The target was an iron-sulfur cluster assembly accessory protein from Nitrososphaerota.

Target sequence: MESFRITLTERAARKIKEYLASEGEGLALRVFIAGQGCCGYKYGMALDDEALEGDVVIHNNGVKIVVDKYSAQVLDNSEIDYIEDERGSGFTVKNPNEQSTCSCGGHHHALE

Starting nanobody, numbered sequentially along the chain: EVQLVESGGGLVQAGGSLRLSCVASGITEISGIMAWYRQPPGNERDWVATIIETKTFYADSVKGRFTVSRDNAKNTLYLQMNSLEPEDTATYYCWDVKYNIWGQGTLVTVSS

Predicted structure:
């Protein structure tokens, strides 16, 4: 049985819940492939109030996550984390389906 | 084999508008997730916009001025560019995220 999985670390889930609380009810985290760079995929994350036909809906670590059927084909088993350090803060995606030769893979993103 | 061909570029005065088209061939249906990128002269490609089915996401620099739309019956992706500025000068590429294919690009030049 092939099941789509995406997981949030505790840090990521906490941060997303903060955004969800400030934006209102009924929102989910939408995760998608925004593009492709030299070090793997570029990821987009946004708060979304409406699912599309064919979306994969996942509940993980207290967060409702939606992934379009196209992005889901390459995001399986990915882990989303939130990093704060001297260089900045943001979400990172560890995607086992990427083929990256750079040491810089998994960089942070801002929501929106 | 899937191919993308951009068109509609040209020379336009600042404040003007252009509509770019990206026509796909070799498939019965364009991917539900597609993107526009641009490459200013002497610079790297920058993300412009992504469309996932009916939802659209834009880079901050173009939000409010550019609109992405699609016509699935014609296998065509559009980029409507309004209020053009000289900084919008670039070769514009469409990208099919699922198949990881790019078009050949169409040059847009915005004169002051």

All structures and binding outcomes described here were computed, not measured.

The first design carried G32→D in CDR1 of the binder. Relative to the starting sequence, which served as the template, the change made the predicted interaction weaker. G32 had only grazed target Y70, and with aspartate in its place the complex could not be modelled with confidence. So marginal a contact offered little explanation for the loss.

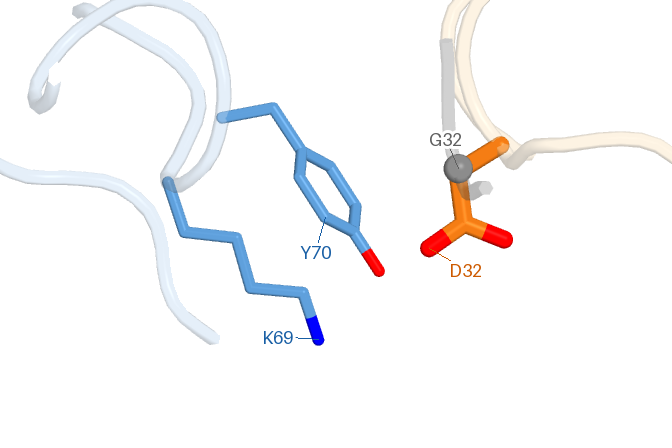
G32→D near target K69 and Y70, with the old side chain in gray, the new one in orange and target residues in blue. Each close-up shows one of several predicted models, with close polar atoms joined by dashes; the text follows the consensus of the predictions, so the two can differ.

The change K55→N, in CDR2, brought a possible loss of affinity in the prediction. The binder's lysine had lain against target D48, E50 and L52 and formed a salt bridge with D48. No reliable binding arrangement emerged for the variant. Asparagine is shorter and uncharged, and it probably could not replace the lysine's attraction to this acidic patch.

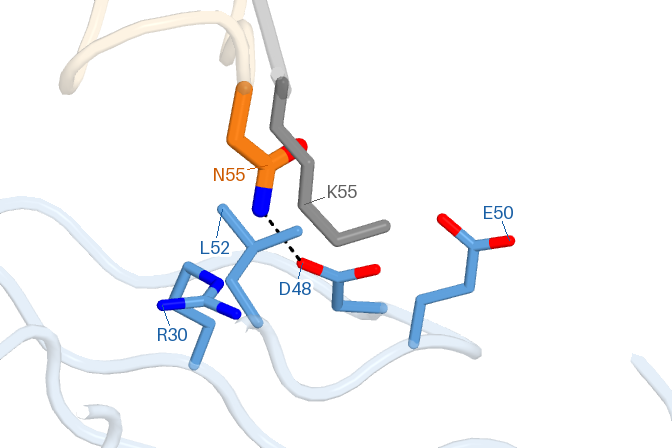
K55→N with target R30, D48, E50 and L52.

Combining G32→L with N100→D in CDR3 impaired predicted binding. In the template, G32 brushed target Y70 and N100 made a hydrogen bond to target Q36, whereas the placement of the variant was uncertain. Either the added bulk or the new negative charge might have been responsible, and the design could not distinguish them.

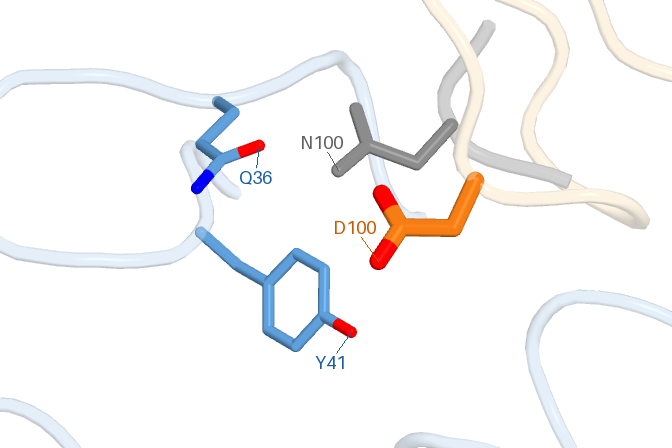
N100→D with target Q36 and Y41.

A variant with G32→R and I33→L, both in CDR1, was expected to bind on a par with the template. The arginine made only glancing contact with target L52, E53 and D55, while the leucine rested against target Y70 as the isoleucine had done. Elsewhere, binder K55 gained a salt bridge to target D49. Against this, binder T50 lost its hydrogen bond to the backbone of target A34, and binder I52 and E53 lost contact with target D68 and L52, respectively. Gains and losses may have cancelled. Glycine was evidently not indispensable at position 32, at least beside L33.

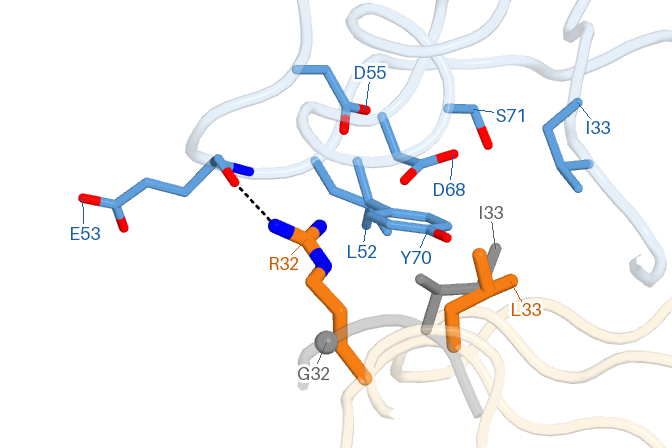
I33→L and G32→R with target I33, L52, E53, D55, D68, Y70 and S71.

The computed effect of I33→R on affinity was detrimental. The binder's isoleucine had leaned on the ring of target Y70, but the arginine variant had no well-defined position on the target. A long, charged side chain may have been difficult to accommodate in a space that had accepted isoleucine and leucine.

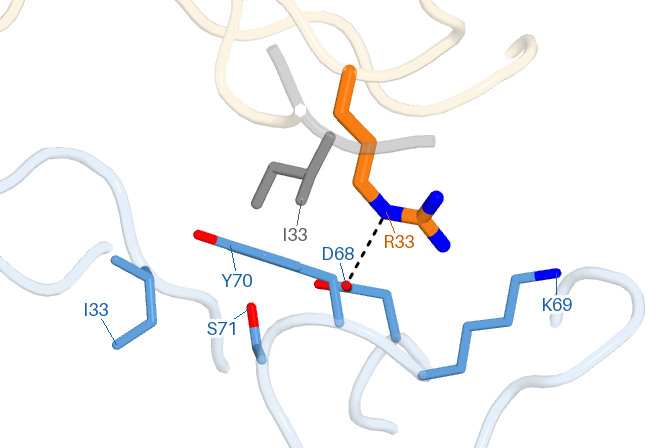
Binder I33→R with target I33, D68, K69, Y70 and S71.

Relative to the template, I33→N strengthened the predicted association. Asparagine kept the contact with target Y70 and added hydrogen bonds to target S71 and to the backbone of target I33. Around it, binder Y37 and W95 came into contact with target A34, and binder V97 with target Y70. An amide is similar in size to the hydrocarbon it replaced, but it can both donate and accept hydrogen bonds. It appeared to satisfy polar groups that isoleucine could only cover, and perhaps drew the surfaces closer. This design became the template.

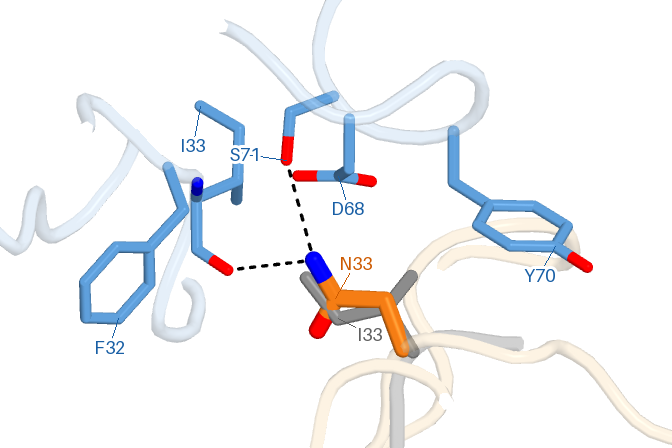
Binder I33→N with target F32, I33, D68, Y70 and S71.

The change V97→L, in CDR3, also made the modelled interaction stronger. Valine and leucine touched the same target residues, I33 and Y70, so the benefit did not come from a new partner for this side chain. Leucine reaches one carbon further and may have filled the hydrophobic space more completely. In CDR2, binder K55 also acquired a hydrogen bond to the backbone of target E50. L97 joined N33 in the template.

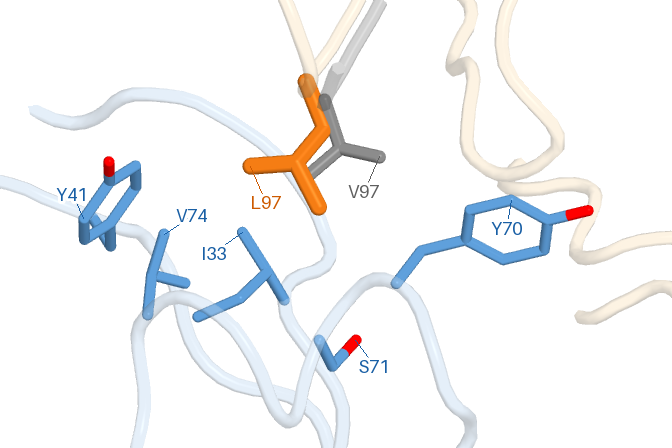
V97→L with target I33, Y41, Y70, S71 and V74.

For K55→Y, the calculations pointed to a large loss of affinity. In the current template the lysine formed salt bridges with target D48 and E50, bonded to the E50 backbone and lay along target L52, although it also sat against the like-charged target R30. With tyrosine, no dependable model of the complex was obtained. As with asparagine, the likely cause was removal of the positive charge, which seemed to outweigh any relief from repulsion by R30.

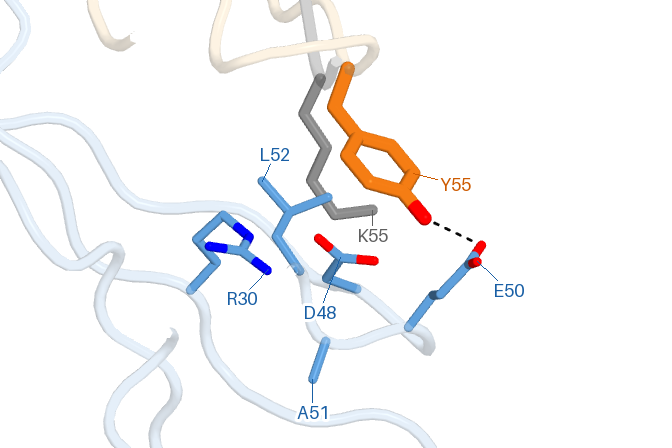
K55→Y with target R30, D48, E50, A51 and L52.

The change F57→D, in CDR2, severely impaired predicted binding. The binder's phenyl ring had covered target R30, F32 and A46, and the variant could not be placed convincingly. Although aspartate might in principle pair with R30, it offers little nonpolar surface to F32 and A46 and is costly to strip of water. The result suggested that hydrophobic contact mattered more here than a complementary charge.

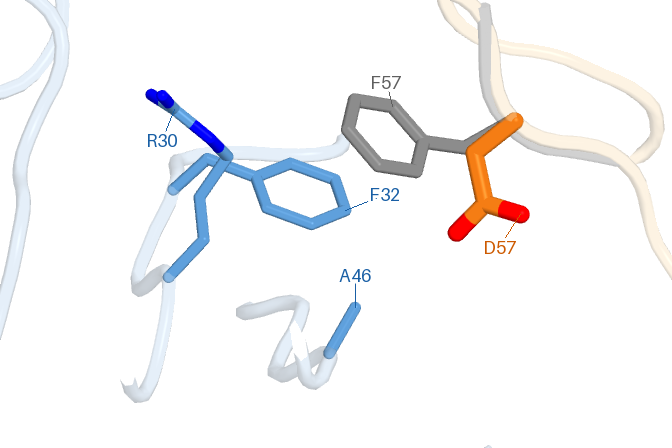
F57→D, with the variant laid onto the earlier design's pose, beside target R30, F32 and A46.

The T50→I variant, altered in CDR2, was expected to bind more weakly than the template. Isoleucine preserved threonine's contacts with target F32 and A34, but the hydrogen bond to the A34 backbone disappeared. Binder N33 also lost its bond to the backbone of target I33. Both threonine and isoleucine are branched at the β-carbon, but only threonine has a hydroxyl. Greater hydrophobicity apparently did not compensate for leaving the polar backbone of this target strand without its partners.

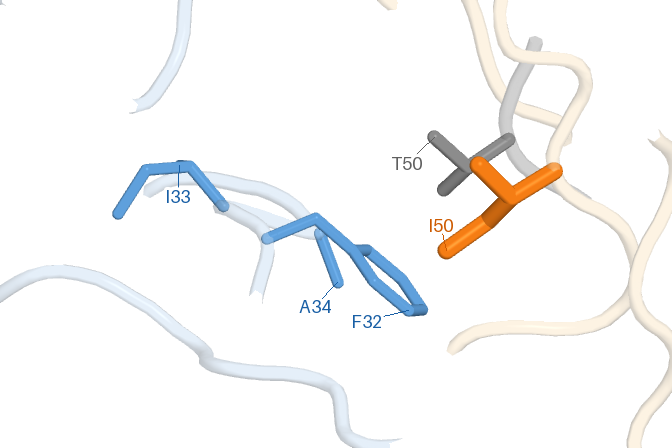
T50→I with target F32, I33 and A34.

No appreciable effect on affinity was predicted for K55→R. Arginine retained the salt bridges to target D48 and E50 and the contact with target L52, though not the bond to the E50 backbone or the close approach to target R30. Set beside the asparagine and tyrosine variants, this supported a preference for a long, positively charged side chain. The template kept its lysine.

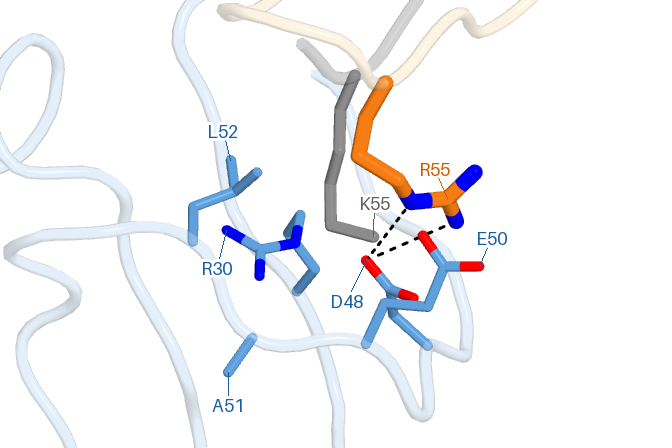
K55→R with target R30, D48, E50, A51 and L52.

Relative to the template, N100→I left the computed association essentially unaltered. The hydrogen bond to target Q36 gave way to faint contacts with Q36 and target Y41, and binder K55 lost its bond to the backbone of target E50. The asparagine's bond therefore seemed to contribute little, as is common where water can supply an equivalent partner. The change was not retained.

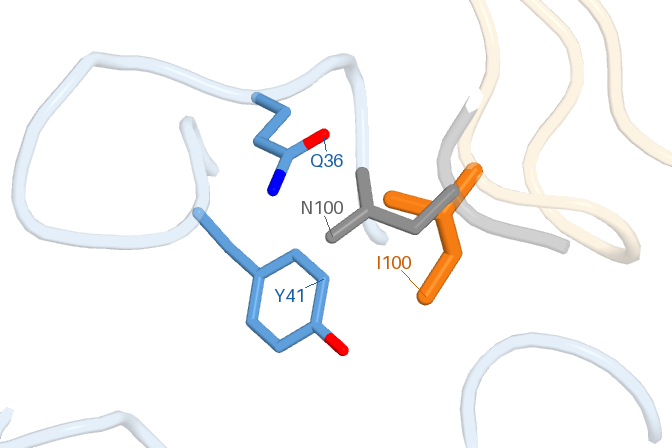
N100→I with target Q36 and Y41.

Together, E53→P and F57→M in CDR2 made the predicted interaction much stronger. The binder's glutamate had touched target L52 and Y70 and hydrogen-bonded to Y70, whereas proline touched only L52. Methionine kept the phenylalanine's contact with target F32 but not those with R30 and A46. The binder also shifted on the target. Its N33 gained a hydrogen bond to target D68 while leaving Y70, and its framework residue Y37 moved against target Q36 and bonded to that residue's backbone. Contacts of binder Y37 with target K42, and of binder W47 with target A34, were lost.

Since both changed residues had fewer partners than before, the gain may have arisen from the new fit as a whole. Proline restricts a loop and here removed a negative charge near an acidic surface, while methionine is hydrophobic but more pliable than phenylalanine. Neither change was tested alone, and both passed into the template.

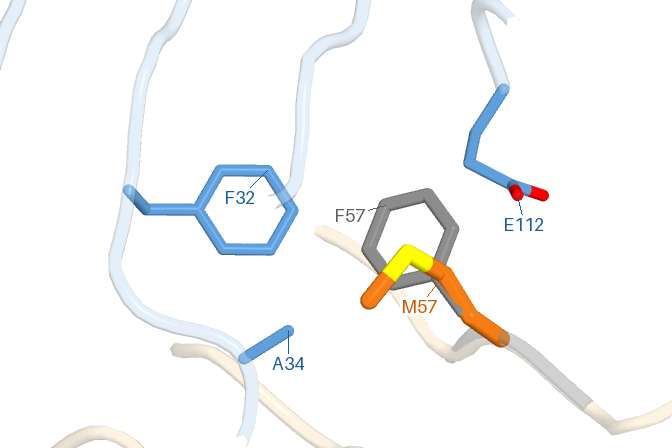
F57→M, with the old binder laid onto the new pose, beside target F32, A34 and E112.

The change N100→K appeared neutral for predicted affinity. After the shift, the asparagine only skimmed target Q36, and lysine made similarly light contact with target Y41 and V74. This agreed with the isoleucine result in suggesting a peripheral position. The template was unchanged.

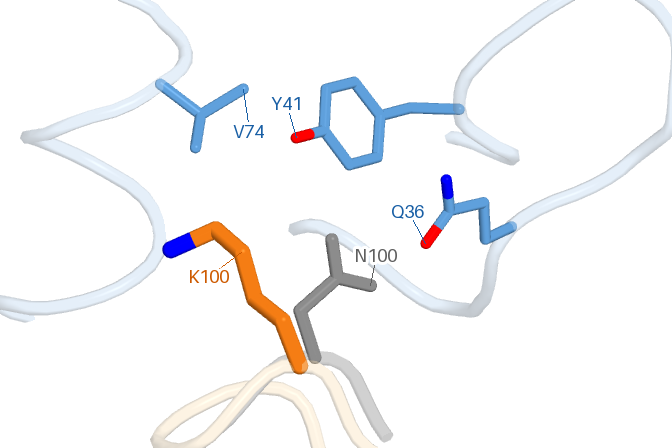
N100→K with target Q36, Y41 and V74.

Likewise, S31→A in CDR1 did not noticeably move computed binding. Neither serine nor alanine had any persistent contact with the target, so removing the hydroxyl broke no interaction across the interface. Serine was kept.

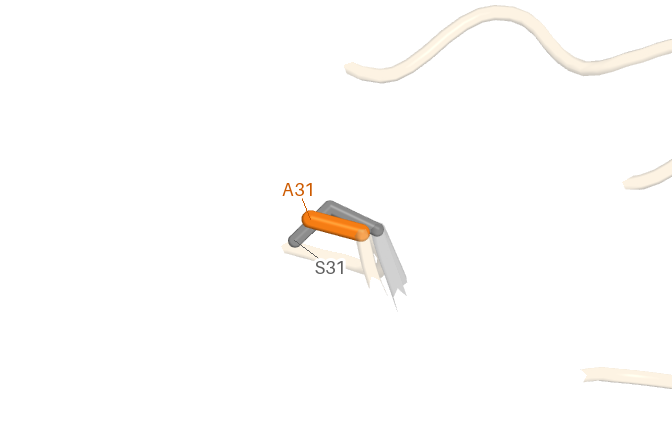
S31→A, with no target residue close enough to be drawn.

A variant with N33→L and L97→F was expected to bind far more weakly than the template. Leucine at binder position 33 lay against target Y70 but could not reproduce the hydrogen bonds to target D68, S71 and the I33 backbone. Phenylalanine at position 97 kept the contacts with target I33 and Y70 and extended to V74. The binder shifted again: its Y37 left target Q36 for K42, and its W47 lost K42, while its T50 and I52 picked up contacts with target F32 and D68, respectively. Loss of the asparagine's bonds was a plausible cause, given their earlier benefit, but crowding by the larger ring could not be excluded. The changes were not kept.

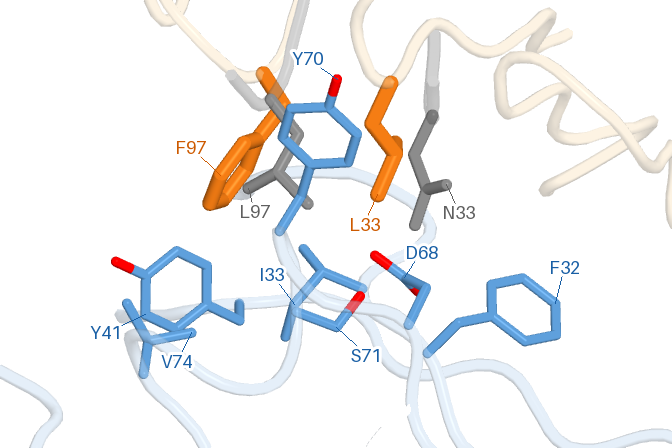
L97→F and N33→L with target F32, I33, Y41, D68, Y70, S71 and V74.

The best design overall thus carried I33→N, E53→P, F57→M and V97→L. It had a confidently modelled interface and was predicted to bind far better than the starting nanobody.

Final sequence: EVQLVESGGGLVQAGGSLRLSCVASGITEISGNMAWYRQPPGNERDWVATIIPTKTMYADSVKGRFTVSRDNAKNTLYLQMNSLEPEDTATYYCWDLKYNIWGQGTLVTVSS

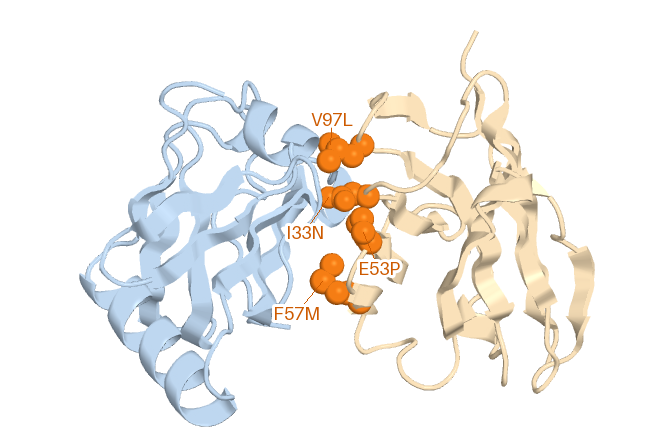
The whole final complex, with the target in pale blue, the binder in pale orange and side chains that differ from the start as orange spheres.

The predictions favored a binder that combined hydrogen bonds to the target's I33–Q36 backbone with hydrophobic contact on either side. Binder N33 bonded to the backbone of target I33 and to D68 and S71, T50 to the A34 backbone, and Y37 to the Q36 backbone. Small polar side chains were preferred at positions 33 and 50. Binder I52 and M57 covered target F32, with P53 against target L52, while leucine was preferred to valine at position 97, facing target I33 and Y70. Binder W95, W102, W47 and K98 added contacts that were not probed by substitution.

At the target's acidic patch, lysine or arginine was favored at binder position 55, although this was tested only before the shift. In the final model K55 had no salt bridge, instead touching target A46 and D48 and bonding to the L47 backbone, while binder T54 bonded to D48. Position 31 tolerated alanine, and position 100 isoleucine or lysine. The predictions argued against aspartate at 32 or 57, arginine at 33, isoleucine at 50 and uncharged replacements at 55, as well as the pairings of L32 with D100 and L33 with F97.